Changes to a minibinder against GreA

A tyrosine, offering both an aromatic ring and a hydroxyl, stood out among the charged and aliphatic side chains of a largely helical site on transcription elongation factor GreA from Candidatus Hepatoplasma crinochetorum.

Target sequence: MNKKREDLNVGKDMTGEKILLTKSGYEDKKNRLKELVNIIRPQILKELKAAREQGDLSENADYDTAKNKQAKIESEIFELEDILSKVKIVDIKKSNNIQLGSIVEYQKKGERGNRKVQIVGSIEANSLLNLPQIGNDSPFAKSLLNHKKGDVVTVITPIGNYEIKIISVKN

Starting 64-residue minibinder: MDEIERLLAEMPRLEDPEELREVYQRTFELLEERGEDSPARKKEVLNRYLAAHDAILEREAARQ

Predicted structure:
Amino acid sequence: MNKKREDLNVGKDMTGEKILLTKSGYEDKKNRLKELVNIIRPQILKELKAAREQGDLSENADYDTAKNKQAKIESEIFELEDILSKVKIVDIKKSNNIQLGSIVEYQKKGERGNRKVQIVGSIEANSLLNLPQIGNDSPFAKSLLNHKKGDVVTVITPIGNYEIKIISVKN
Amino acid sequence: MDEIERLLAEMPRLEDPEELREVYQRTFELLEERGEDSPARKKEVLNRYLAAHDAILEREAARQ
Repeated sequence: MNKKREDLNVGKDMTGEKILLTKSGYEDKKNRLKELVNIIRPQILKELKAAREQGDLSENADYDTAKNKQAKIESEIFELEDILSKVKIVDIKKSNNIQLGSIVEYQKKGERGNRKVQIVGSIEANSLLNLPQIGNDSPFAKSLLNHKKGDVVTVITPIGNYEIKIISVKN
Repeated sequence: MDEIERLLAEMPRLEDPEELREVYQRTFELLEERGEDSPARKKEVLNRYLAAHDAILEREAARQ
């Protein structure tokens, strides 16, 4: 019995997930990690040292502020390292088709006006932005991938289907 | 053999990004335990980790 294979099968079979990034997205994540480790973390350590030299740490607002900053950046460092360990770089070719990174303008059938979204990797998704960023693994994005300007697309969701028309695609 | 140097030498040979992350994290922990964690040393270890990670992705792309 091969213990190594059983461990790999459980992990990969259960999730099987890679985090899809463009080359540019991958470089951005690397650059952010470098900034945190090389610049920001040392700055926060200096702040903690300076605050400790003020005496009573239990009632030291500067120390508490620096500790909170430290916790935030250490969490972000951990998340970036985790992201990098799961990355698959997708090759974005110049084309008119909807792909990872595309900004898509569309009109939902029966609505006035157009909507815009950007298709991103699942970890980059943020639907609260002025230009919502929708993960490429979402039902909405899966319905749009590989379509082009002018296409009428049926978006299939667990609660029902609806049609949209692709107005423009920016790659 | 020195454990830190062994871990650093191992990084470019790894094929699994999760294993590479574990080796990188262990290297960083050892630096801190020994007090050898100067800013320059930490920057070097990070750069080696990222270079090894790039190499894994390049090898995966070449197999496609």

All structures were predicted, and each effect reflects a computed assessment of the interface rather than a measurement.

The first design combined L46P and N47W in binder helix 3. Leu46 had rested against target Leu33, Lys34 and Val37, while Asn47 grazed Lys34. The pair was predicted to destabilize the complex greatly. No reliable binding arrangement emerged; proline may have disrupted the helix, though its effect was not isolated.

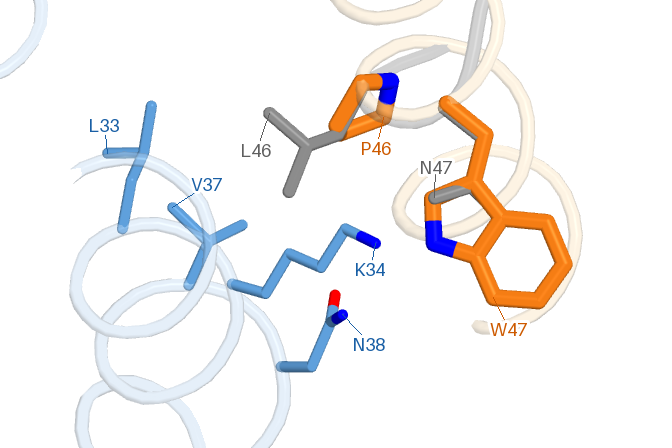
L46P and N47W overlaid on the earlier pose near target Leu33, Lys34 and Val37, with old side chains gray, new ones orange and target residues blue. Throughout, dashed lines are the polar contacts of just the one model drawn; the text counts only contacts that most of the models share.

L46H alone replaced the same leucine beside target Leu33, Lys34 and Val37. Strong destabilization was predicted, and the binder could not be placed with confidence. A polar ring probably suited this hydrocarbon patch poorly.

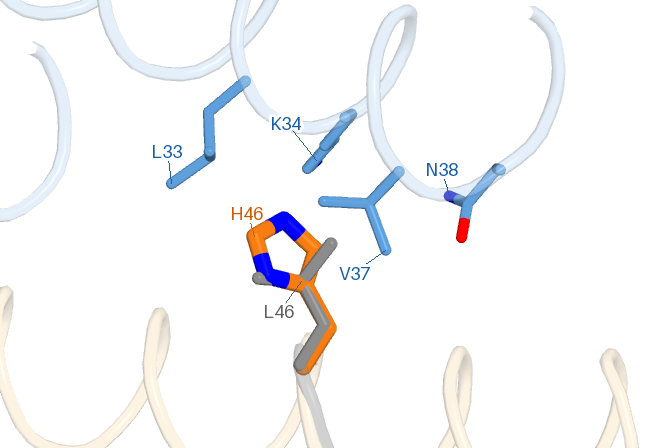
L46H overlaid on the earlier pose, beside target Leu33, Lys34 and Val37.

N47K came with D54I, also in helix 3. Binder Asn47 had brushed target Lys34, and Asp54 had made a hydrogen bond to Tyr26 and a salt bridge with Lys30. Together they were predicted to destabilize the complex severely, leaving its geometry uncertain. Isoleucine can form neither polar interaction, which may have contributed.

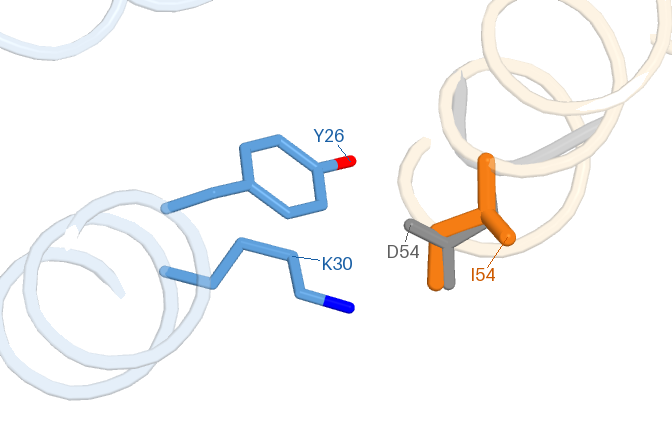
D54I overlaid on the earlier pose, beside target Tyr26 and Lys30.

Y24H and L46F altered binder Tyr24, hydrogen-bonded from helix 2 to target Glu81, and the leucine over target Leu33 and Val37. The prediction was a much less stable complex, with no dependable placement. Crowding by phenylalanine or loss of the tyrosine's contact could have been responsible.

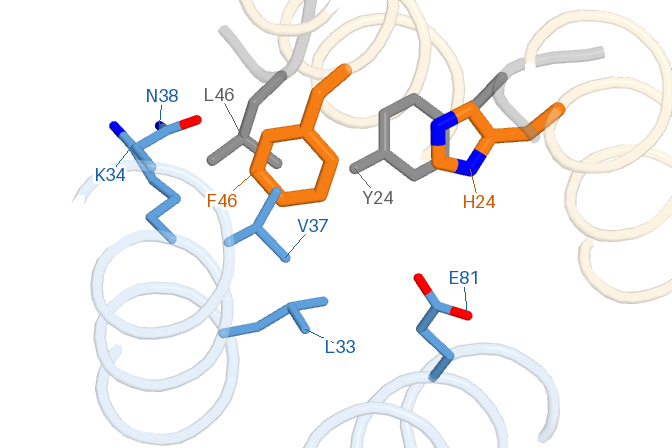
Y24H and L46F with target Leu33, Val37 and Glu81.

P17L replaced a proline early in binder helix 2 that lay against target Ser85. This change was predicted to stabilize the complex greatly, and the variant became the working design. Leu17 kept Ser85 and reached target Val87, as did binder Leu57. Binder Tyr24 lost its hydrogen bond, and Asp54 neared the like-charged target Glu27. Better nonpolar packing around Val87 plausibly outweighed those costs.

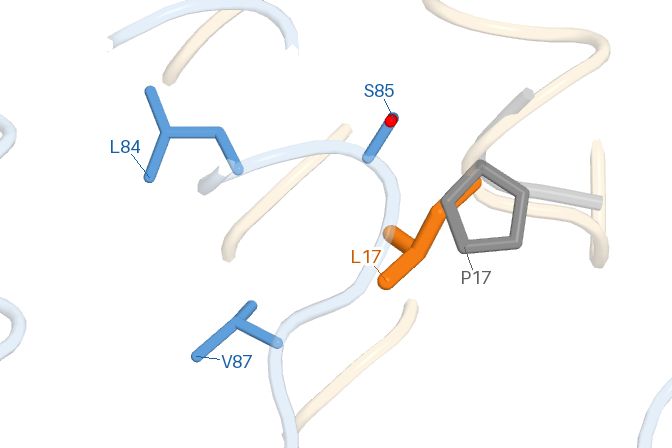
P17L with target Leu84, Ser85 and Val87.

On that background, E15K changed a binder loop residue with no lasting target contact, and L50V shortened a helix 3 leucine lying across target Lys30 and Lys34. A large predicted destabilization followed, without a trustworthy arrangement. Valine may have been too short to cover the lysines' hydrocarbon stems, although the charge reversal could also have mattered.

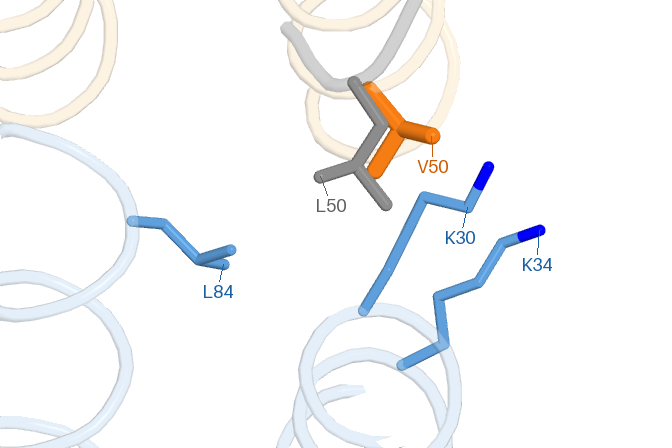
L50V with target Lys30, Lys34 and Leu84.

E18T and E60Q removed two binder acids: Glu18 had hydrogen-bonded to target Ser85, while Glu60 had no regular partner. Predicted stability stayed about level, and neither change was kept. Thr18 only skimmed Ser85, suggesting that the hydrogen bond was dispensable.

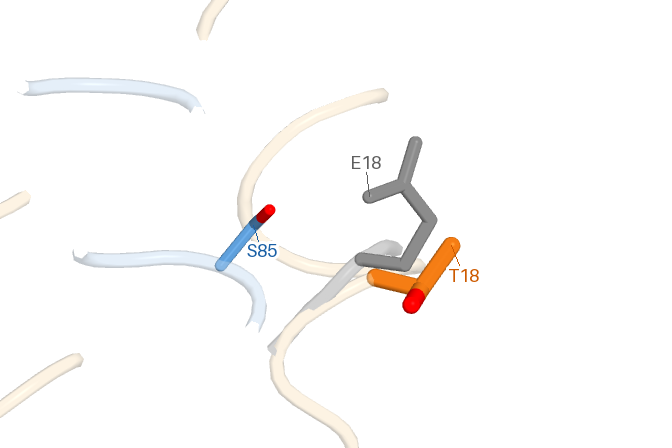
E18T with target Ser85.

K42Q and H53M both fell in binder helix 3. Lys42 had no persistent contact, whereas His53 touched target Tyr26 and Leu84, hydrogen-bonding to the former and to the latter's backbone. The pair was predicted to stabilize the complex and joined P17L in the working design. Gln42 hydrogen-bonded to target Arg41, Met53 retained the packing without the hydrogen bonds, and binder Pro39 met target Pro42. The new polar link, a flexible nonpolar side chain at 53, or both may have helped.

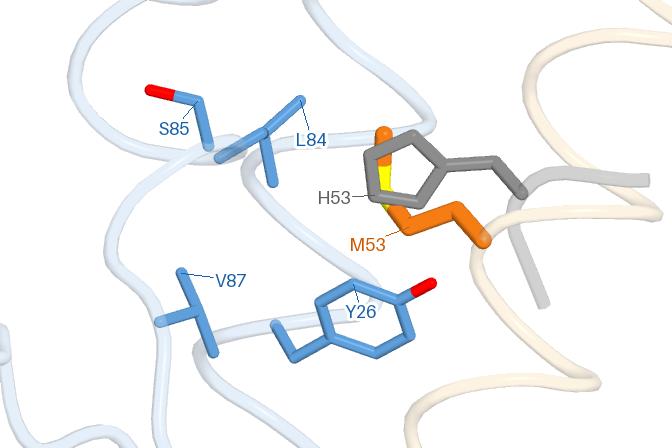
H53M with target Tyr26, Leu84, Ser85 and Val87.

L17F and L46I replaced the binder leucines on target Ser85 and on Leu33, Lys34 and Val37, respectively. This design was predicted to destabilize the complex sharply. Phe17 touched Ser85 and Val87, but Ile46 lost Lys34 and binder Met53 lost target Tyr26. Either ring bulk or isoleucine's branching near the backbone might have shifted the fit.

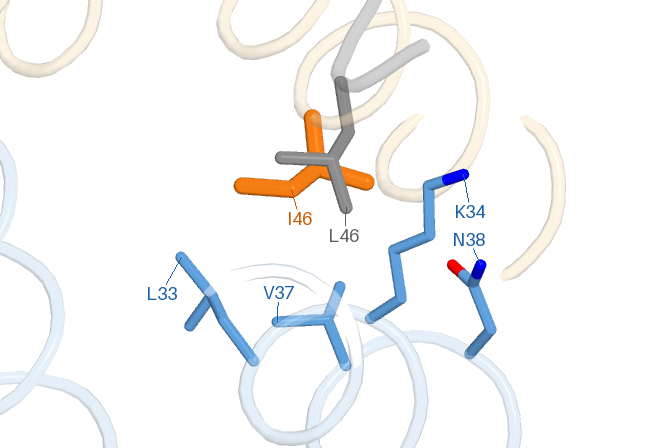
L46I with target Leu33, Lys34 and Val37.

E32R changed a helix 2 residue lacking a steady partner, and Q64K changed the binder's terminal residue, which grazed target Lys88. The complex was predicted to be about as stable as before, so the working design stood. Arg32 remained unengaged, and Lys64 sat near the like-charged Lys88, perhaps tolerated because chain ends move freely.

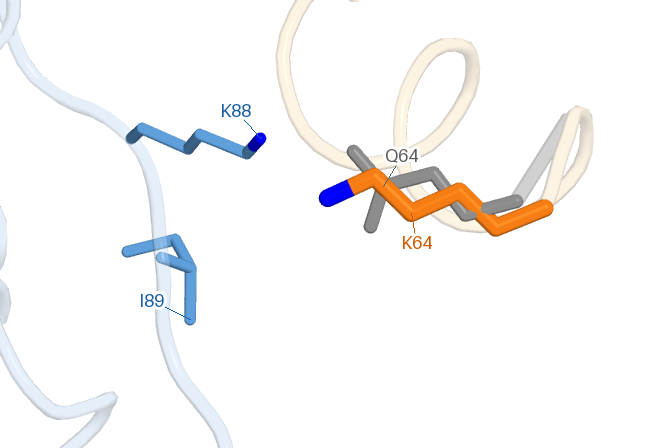
Q64K with target Lys88 and Ile89.

E32D shortened that same unengaged glutamate, while L46K replaced the binder leucine covering target Leu33, Lys34 and Val37. Predicted stability fell steeply, and no convincing docking remained. A positive charge on a nonpolar patch beside Lys34 was a plausible cause.

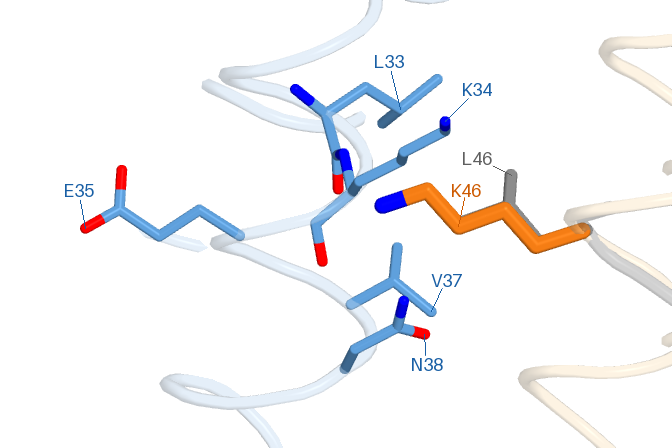
L46K overlaid on the earlier pose, beside target Leu33, Lys34 and Val37.

R21F was paired with L46W, again over target Leu33 and Val37. From binder helix 2, Arg21 had lain along target Glu81, Asp82 and Ser85, forming a salt bridge with Asp82. The two aromatics were predicted to destabilize the complex heavily. The binder's position became uncertain, possibly through the lost charge pair, tryptophan's size, or both.

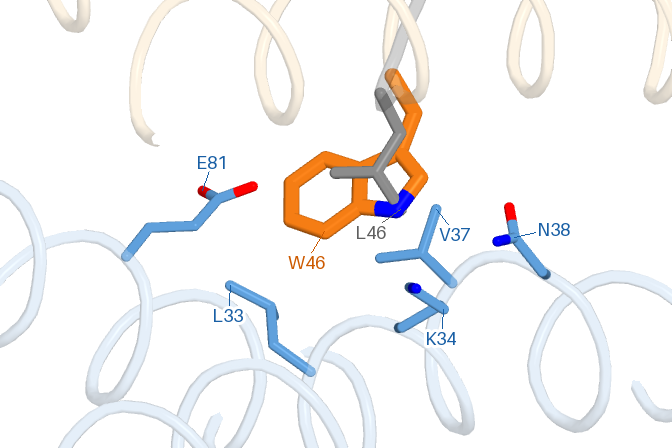
L46W with target Leu33, Lys34, Val37 and Glu81.

R21K and Y49F changed that salt-bridging arginine and a helix 3 tyrosine that lightly touched target Leu33 and Glu81. No appreciable shift in stability was predicted, and neither was adopted. Lys21 preserved the bridge to target Asp82, Phe49 brushed Leu33, and binder Gln25 hydrogen-bonded to Glu81. Either positive side chain seemed adequate at 21.

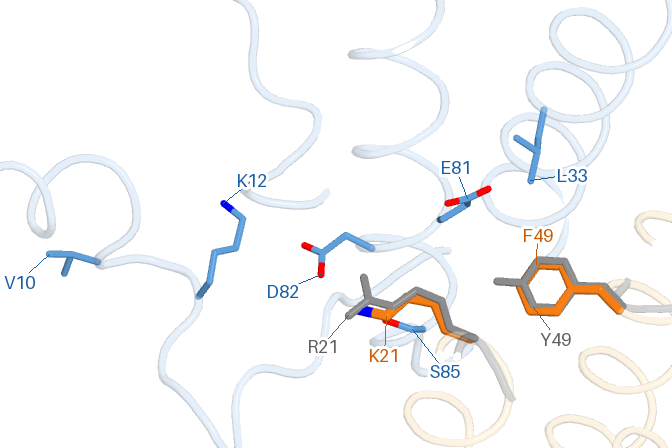
R21K and Y49F with target Leu33, Glu81, Asp82 and Ser85.

L17Y alone replaced the binder leucine resting on target Ser85. It was predicted to destabilize the complex. Tyr17 contacted Ser85 and Val87, but binder Leu57 lost its own hold on Val87. The larger ring may have displaced that neighbor, so merely reaching Val87 appeared insufficient.

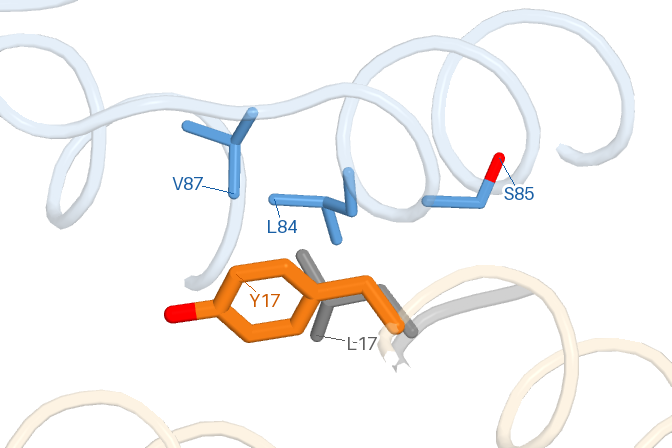
L17Y with target Leu84, Ser85 and Val87.

E18R and E22I altered binder helix 2, where Glu18 leaned on target Ser85 and Glu22 had no consistent contact. The predicted effect was roughly neutral, leaving the working design unchanged. Arg18 made only glancing contact with target Glu17, Ser85 and Lys86, and Ile22 found no partner, suggesting that both positions were peripheral.

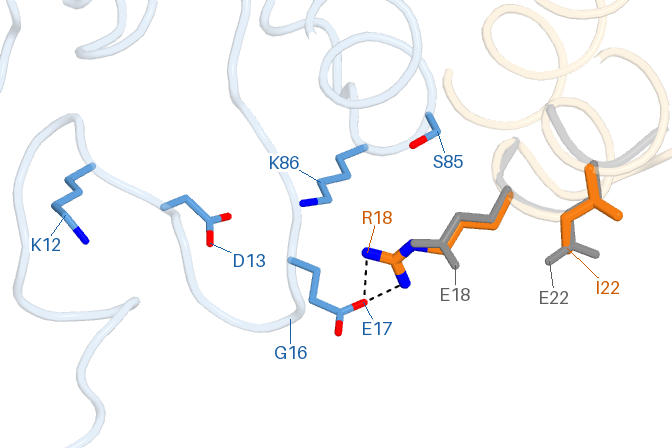
E18R and E22I with target Glu17, Ser85 and Lys86.

P39L and L57R lay toward opposite ends of binder helix 3. Pro39 had touched target Pro42, and Leu57 had nestled among target Tyr26, Val87 and Ile89. The combination was predicted to destabilize the complex greatly. Leu39 added target Asn38, while Arg57 gave up Ile89 and hydrogen-bonded to the backbone of target Leu84 and Val87. Binder Leu17 and Arg21 lost their packing on Ser85 and Glu81, respectively. The new hydrogen bonds apparently could not offset the disturbed packing, though neither change was tested alone.

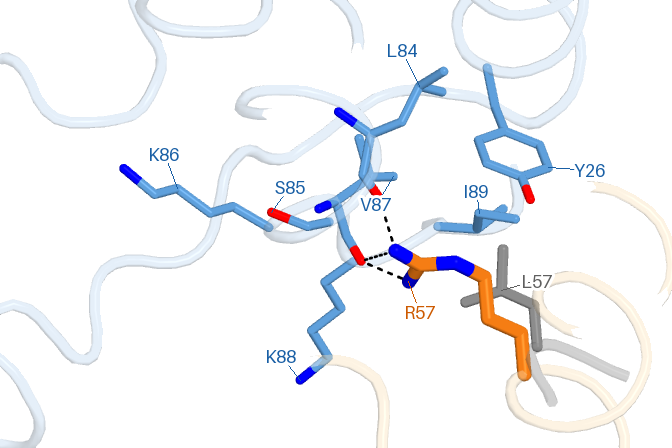
L57R with target Tyr26, Leu84, Val87 and Ile89.

The best design carried P17L, K42Q and H53M, and was predicted to form a far more stable complex than the start, with a confidently modelled interface.

Final sequence: MDEIERLLAEMPRLEDLEELREVYQRTFELLEERGEDSPARQKEVLNRYLAAMDAILEREAARQ

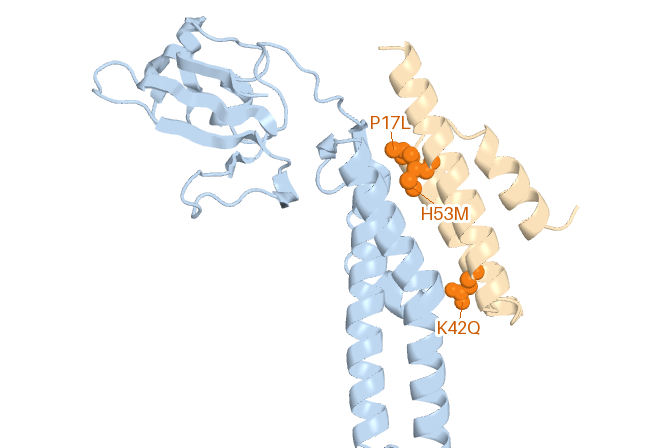
The final complex, with the target pale blue, the binder pale orange and the side chains changed by P17L, K42Q and H53M as orange spheres.

Overall, the predictions favored a binder with medium-sized nonpolar side chains along helix 3: Leu46 on target Leu33, Lys34 and Val37, Leu50 across Lys30 and Lys34, and Leu57 against Tyr26, Val87 and Ile89. Leucine at binder position 17, beside target Ser85, gave the only gain traced to a single change. Binder Met53 on target Tyr26 and Leu84, and Gln42 by target Arg41, were favored as a pair.

Around that packing, the favored designs kept a positive residue at binder position 21 facing target Asp82, and an aspartate at 54 facing target Tyr26 and Lys30. Binder positions 18, 22, 32, 49, 60 and 64 each tolerated substitution. The predictions argued against aromatic rings at 17 and against every replacement tried for Leu46. They also cautioned against shortening Leu50, putting a charge at 57, or removing the charge at 21 or 54, although those warnings rested on paired changes.